# Substitutions in a nanobody against a DUF2218 protein

Our target is a DUF2218 domain-containing protein from Actinomycetes.

Target sequence: MESRSQITTERSARYVKQLCEHLGRRIEAEWDQGGGRLTFAFGTCELQATPGALTLHARAGDEESLARIEDVVGRHLERFGGRDELVVTWQRDGQSAGP

Starting nanobody, numbered sequentially along the chain: QVQLVESGGGPVEAGGSLRLSCAASGRTFSSYSMAWFRQAPGKEREFLSVLFRGGGTPSIADSVKGRFTMSRDPAKITVYLQMNGLKPEDTAVYYCAAYKPKRIVYTRDPENYDDWGQGTQVTVSS

Modelled complex:
Amino acid sequence: MESRSQITTERSARYVKQLCEHLGRRIEAEWDQGGGRLTFAFGTCELQATPGALTLHARAGDEESLARIEDVVGRHLERFGGRDELVVTWQRDGQSAGP
Amino acid sequence: QVQLVESGGGPVEAGGSLRLSCAASGRTFSSYSMAWFRQAPGKEREFLSVLFRGGGTPSIADSVKGRFTMSRDPAKITVYLQMNGLKPEDTAVYYCAAYKPKRIVYTRDPENYDDWGQGTQVTVSS
Repeated sequence: MESRSQITTERSARYVKQLCEHLGRRIEAEWDQGGGRLTFAFGTCELQATPGALTLHARAGDEESLARIEDVVGRHLERFGGRDELVVTWQRDGQSAGP
Repeated sequence: QVQLVESGGGPVEAGGSLRLSCAASGRTFSSYSMAWFRQAPGKEREFLSVLFRGGGTPSIADSVKGRFTMSRDPAKITVYLQMNGLKPEDTAVYYCAAYKPKRIVYTRDPENYDDWGQGTQVTVSS
């Protein structure tokens, strides 16, 4: 299962660094100015930093795990980006409405 | 540890292309992140590109973005550096490097790489 977010910001590389350094205290985090990868026990989140945008790509084996990644990553970015008023909105792949 | 062997270097005319290969010895290693660096005479080792463990989009240095592309084969035991539009300034020894992930890794610091190939020379003539 996968979920994506694109955030408009001029500070994309700064947020990659902040997120990876913060979460890297507890999980594996690989990063540089162009992006990063966070590895949770229950899934992953890739980060891509471009001028003007930060792109997130979360992957997990089930919906509960995916939602946990979305929540952890999103809450931290919104907290770091308070001055930029960052809002992290996720788009799930295969968002067909049930029934 | 993993042993890395680069190949595909050599002389090339300006504007030309080369494809470098880096073969890892041992079992398939999806647990390693792989990178390319280069070192020109009298200069420090320069980061070019990294492909994180498990694949995905490579991070590429701005200096070569649009000209160089990094990829990994489906078996994940070989990585490539496709170099297009080569310039005399690209003349260097090109190194493949690898690390197993640890708590946190800044991927552009050569000190974070555990295994290095011996390098392959690329010489671009005008």

All structures here are computed, so read every effect on binding as a prediction, not a measurement.

## Step 1: Y106H

We begin in the binder's CDR3, where Y106 lies against target W31, D32 and Q33 and hydrogen-bonds to Q33. Compared with the starting design, Y106H is predicted to be far worse. Histidine keeps only the W31 contact, probably because it is too short to reach the rest, so we stay with tyrosine.

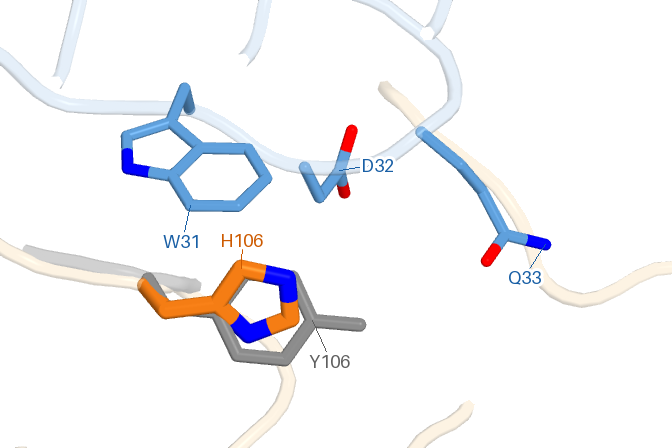
Y106H beside target W31, D32 and Q33, with the old side chain gray, the new one orange and the target blue. Each close-up shows one of several predicted models, with close polar atoms joined by dashes; some don't hold up in repeat predictions, and the text doesn't count them.

## Step 2: Y106W

Now tryptophan replaces that same tyrosine on target W31 to Q33. The prediction: a much worse binder. The model cannot place it reliably, though the larger ring may simply fit badly.

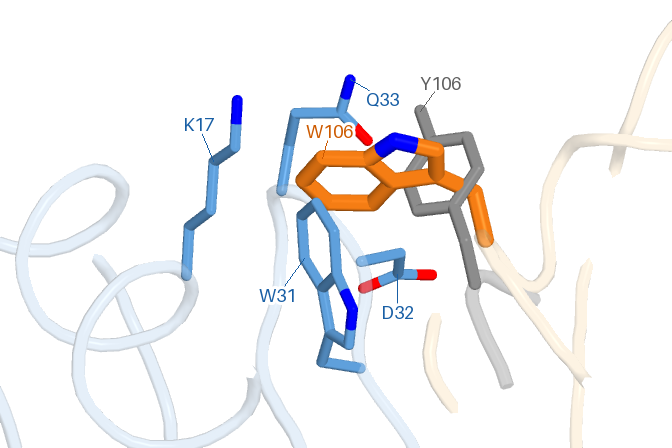
Y106W laid onto the earlier design's pose, with target K17, W31, D32 and Q33.

## Step 3: G56D+I104G+T107S

In CDR2, G56 only grazes target E46. In CDR3, I104 rests on target E21 and W31, while T107 hydrogen-bonds to D32 and the W31 backbone. Modelled with the target, this variant is seemingly a stronger binder, and becomes the best design so far.

D56 finds no stable partner, G104 forms a backbone bond with target A29, and S107 keeps only the W31 bond. Binder K102 also bonds to the A29 backbone as R103 lets go of it. The loop may be better seated, but we cannot credit any one substitution.

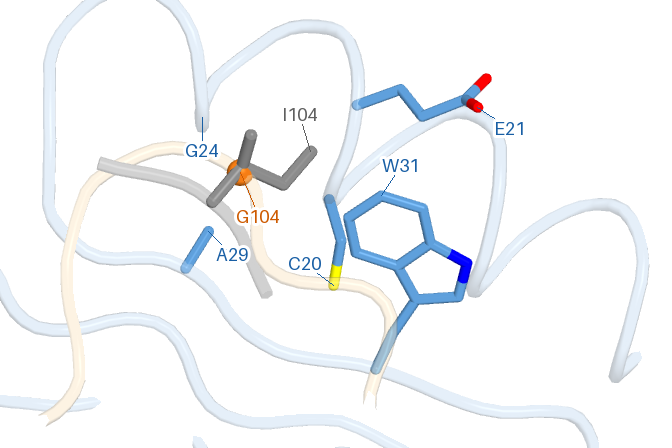
I104G with target C20, E21, G24, A29 and W31.

## Step 4: V105F

CDR3's V105 pairs its backbone with target A29 and W31 and leans on E30. With V105F in place, the binder is predicted to fall far short of the best design so far. Phenylalanine keeps these contacts, so they explain little. Binder S59 loses a bond to target G34, perhaps a sign that the ring shifts the fit.

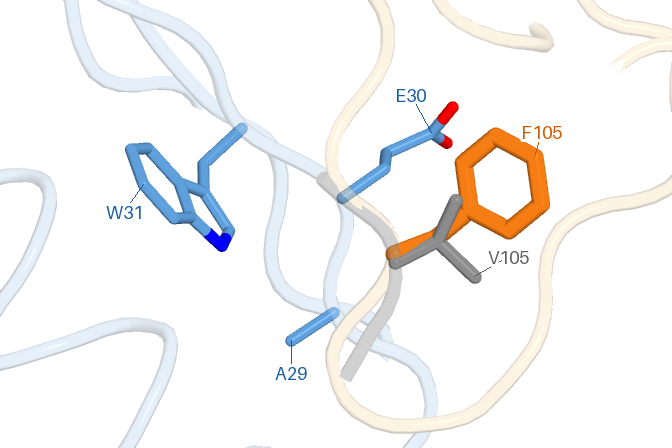
V105F with target A29, E30 and W31.

## Step 5: Y99R

Y99, also in CDR3, sits against target E30 and hydrogen-bonds to it. When we make Y99R, predicted affinity drops steeply. Arginine forms a salt bridge with E30, but the ring's packing is gone, as is that of binder P101. A snug fit here seems to matter more than opposite charge.

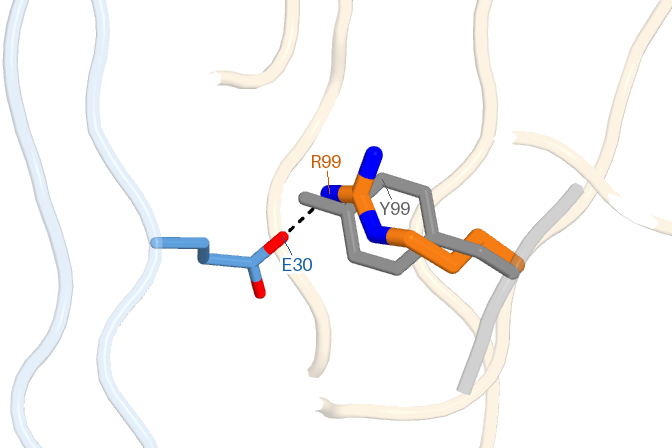
Y99R with target E30.

## Step 6: S107A

Back to binder S107, which holds target W31 only through the backbone. S107A comes out ahead in the prediction, and we carry it forward. The backbone bond is unchanged. Perhaps alanine avoids the cost of shielding an unpartnered hydroxyl from water.

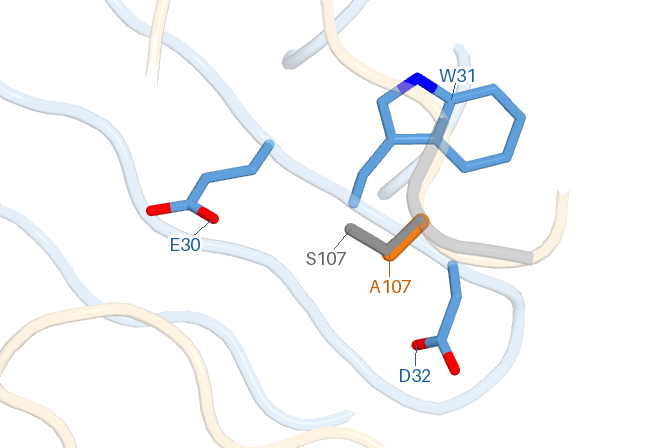
S107A with target E30, W31 and D32.

## Step 7: K102R+R103N+R108H

In CDR3, K102 bonds to the target's A29 backbone, and R103 touches R26 and I27. R108 lies along target D32 and Q33, with a salt bridge to the first and a hydrogen bond to the second. Together, the substitutions give a far worse predicted binder.

R102 keeps its backbone bond, N103 bonds to the backbone of target G24 and R25, and H108 merely touches Q33. The lost salt bridge is one suspect, though nothing isolates it.

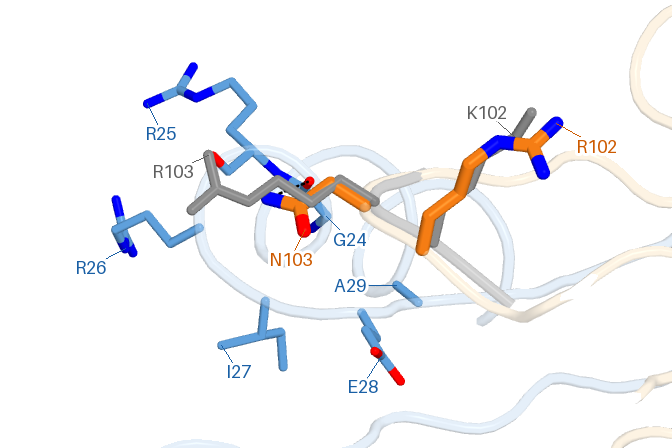
R103N and K102R with target G24, R25, R26, I27, E28 and A29.

## Step 8: S33L

Over in CDR1, S33 hydrogen-bonds to target E30. The modelled S33L variant appears to bind much more weakly. Leucine touches E30 without bonding to it, and binder Y99 loses hold of it too. The larger side chain probably crowds the site.

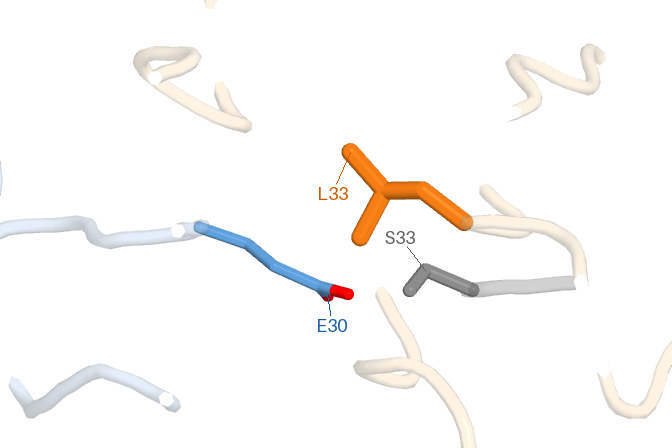
S33L with target E30.

## Step 9: Y106R

We return to binder Y106, spread across target W31 to Q33. With arginine in its place, the binder is expected to underperform the best design so far. Only the W31 contact survives, and binder R108 loses its bonds to D32 and Q33. The tyrosine may help organize its neighbors.

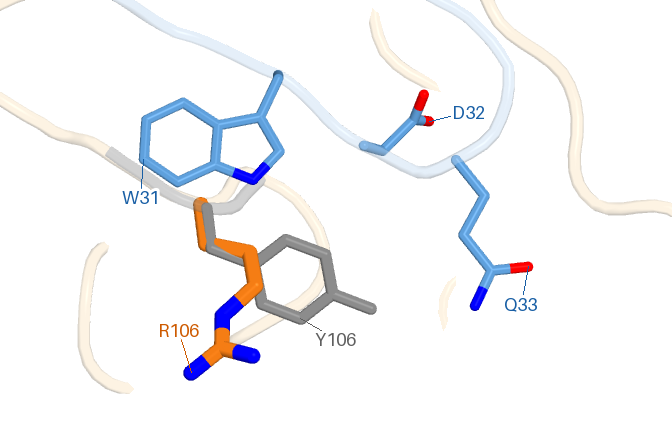
Y106R with target W31, D32 and Q33.

## Step 10: K102R

Next we change only binder K102, whose backbone bonds to target A29. Predicted affinity climbs, and we keep K102R. The contacts stay the same, so we can only guess that arginine better complements nearby target E28. This suggests that step 7 suffered from its other substitutions.

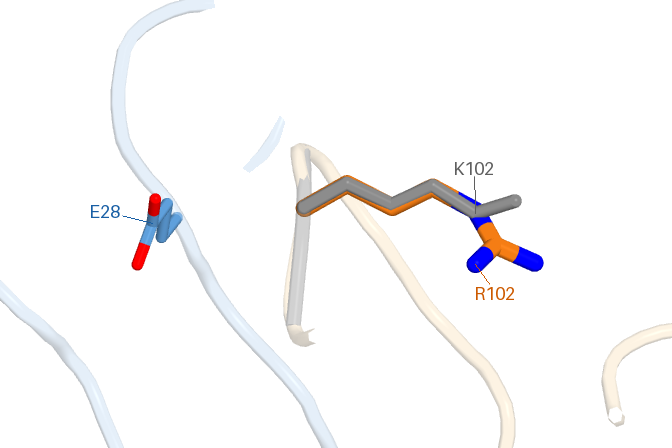
K102R with target E28.

## Step 11: V50Q+R53L+A107P

In CDR2, V50 brushes target D32, and R53 makes a salt bridge with E28 and a backbone hydrogen bond with R37. CDR3's A107 pairs with the target's W31 backbone. Against the best design so far, this combination is computed to be far worse, with no dependable binding position. Proline lacks the amide hydrogen for backbone pairing, but any of the three could be responsible.

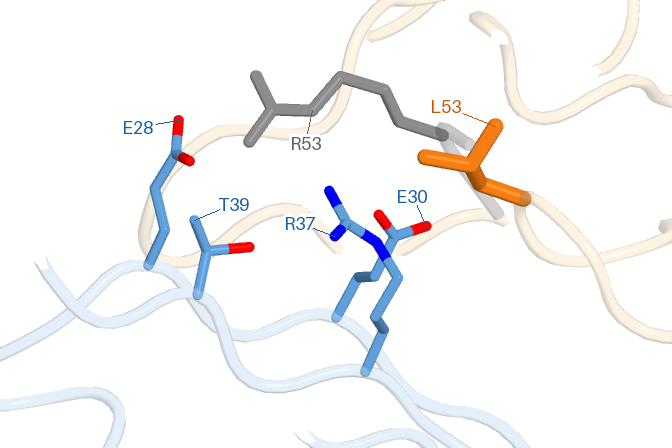
R53L with target E28, E30, R37 and T39.

## Step 12: S33N

Here asparagine replaces binder S33, a hydrogen-bond partner of target E30. Again we get a prediction of a much poorer binder, this time without a trustworthy arrangement. Taken with leucine, this suggests the position needs a small side chain, and polarity alone is not enough.

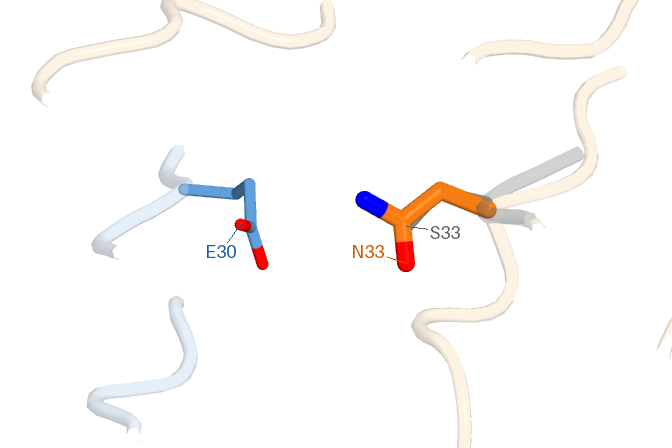
S33N with target E30.

## Step 13: R53K

Recall that binder R53 engages target E28 and R37. In the modelled complex, R53K seems about equal as a binder, and we retain arginine. Lysine keeps the R37 backbone bond but drops the salt bridge, so that bridge may contribute little while a positive charge remains.

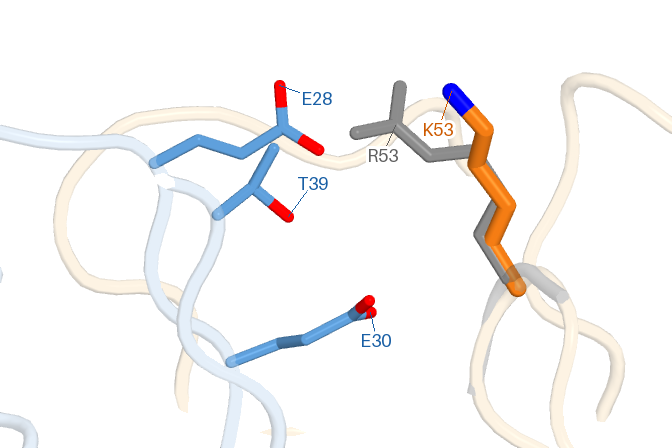
R53K with target E28, E30 and T39.

## Step 14: F52R+Y99K+R108L

CDR2's F52 covers target E30, W31 and G35 to R37. Binder Y99 holds E30, and R108 holds D32 and Q33. With all three replaced, the binder is predicted to trail the best design so far badly. The model settles on no placement, plausibly because several anchors vanish together.

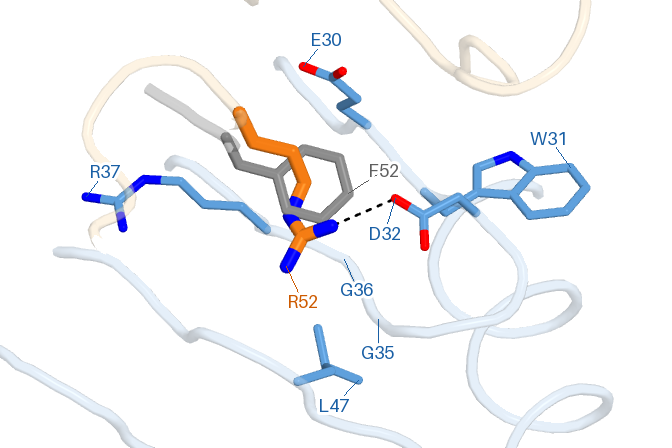
F52R with target E30, W31, D32, G35, G36, R37 and L47.

## Step 15: R102F

Binder R102 meets target A29 backbone to backbone. Make it phenylalanine, and expected affinity falls sharply. That bond persists, although binder S59 loses its bond to target G34. Since arginine and lysine both fare better, positive charge near target E28 may be what counts.

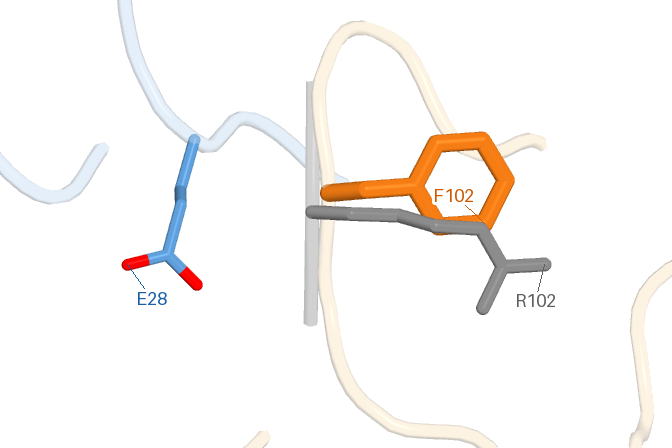
R102F with target E28.

## Step 16: G104M

Binder G104 likewise bonds to the target's A29 backbone. G104M is predicted to be roughly equivalent to the best design so far, so glycine stays. Methionine keeps the bond and reaches target E21, G24, R25 and W31. There is apparently room here, but extra contact need not help.

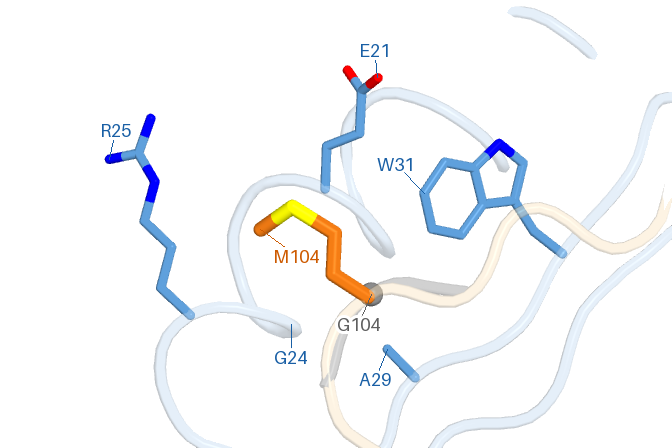
G104M with target E21, G24, R25, A29 and W31.

## Step 17: Y99M+Y106F+A107L

Binder Y99 hydrogen-bonds to target E30, Y106 to Q33, and A107 to the W31 backbone. The computed result: a far worse binder, with no reliable fit. Losing both tyrosine hydroxyls could explain this, as could leucine's bulk, and we cannot separate the effects.

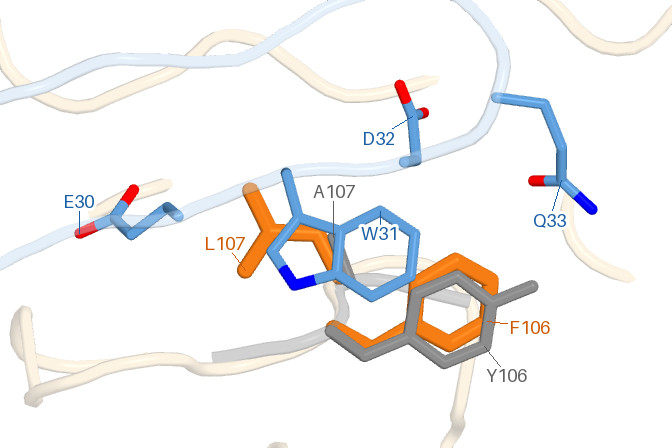
Y106F and A107L with target E30, W31, D32 and Q33.

## What the predictions favor

The best design overall comes from step 10 and carries G56D+K102R+I104G+T107A. It is predicted to bind far better than the start, with a confidently modelled interface.

Final sequence: QVQLVESGGGPVEAGGSLRLSCAASGRTFSSYSMAWFRQAPGKEREFLSVLFRGGDTPSIADSVKGRFTMSRDPAKITVYLQMNGLKPEDTAVYYCAAYKPRRGVYARDPENYDDWGQGTQVTVSS

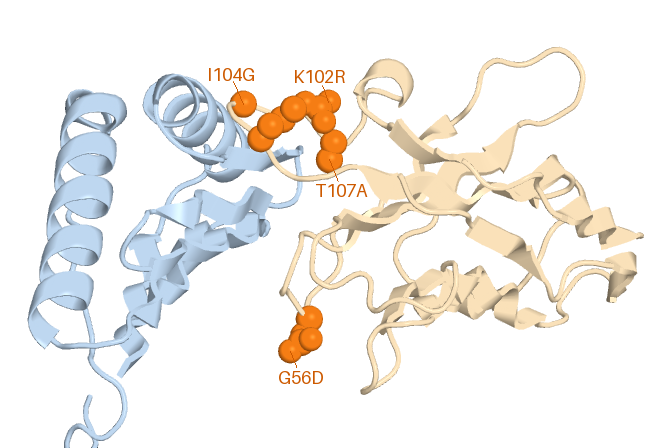
The final complex, with the target pale blue, the binder pale orange and side chains that differ from the start as orange spheres.

So what does this target want? The predictions favor a CDR3 that pairs with the target strand at A29 and W31, through the backbone of binder positions 102, 104, 105 and 107. Side chains there still matter: arginine does best at 102, valine beats phenylalanine at 105, and alanine beats serine at 107, while 104 accepts glycine or methionine.

Around target E30, the models prefer a small hydrogen-bond donor, S33, and a hydroxyl-bearing ring, Y99. Across target W31 to Q33, they prefer Y106 to histidine, tryptophan or arginine. Position 53 takes either arginine or lysine. Binder F52, R103 and R108 also carry the interface, although none was changed alone.

Avoid added bulk at 33 and 105, phenylalanine at 102, and trading either tyrosine for a positive charge, even beside an acidic target residue.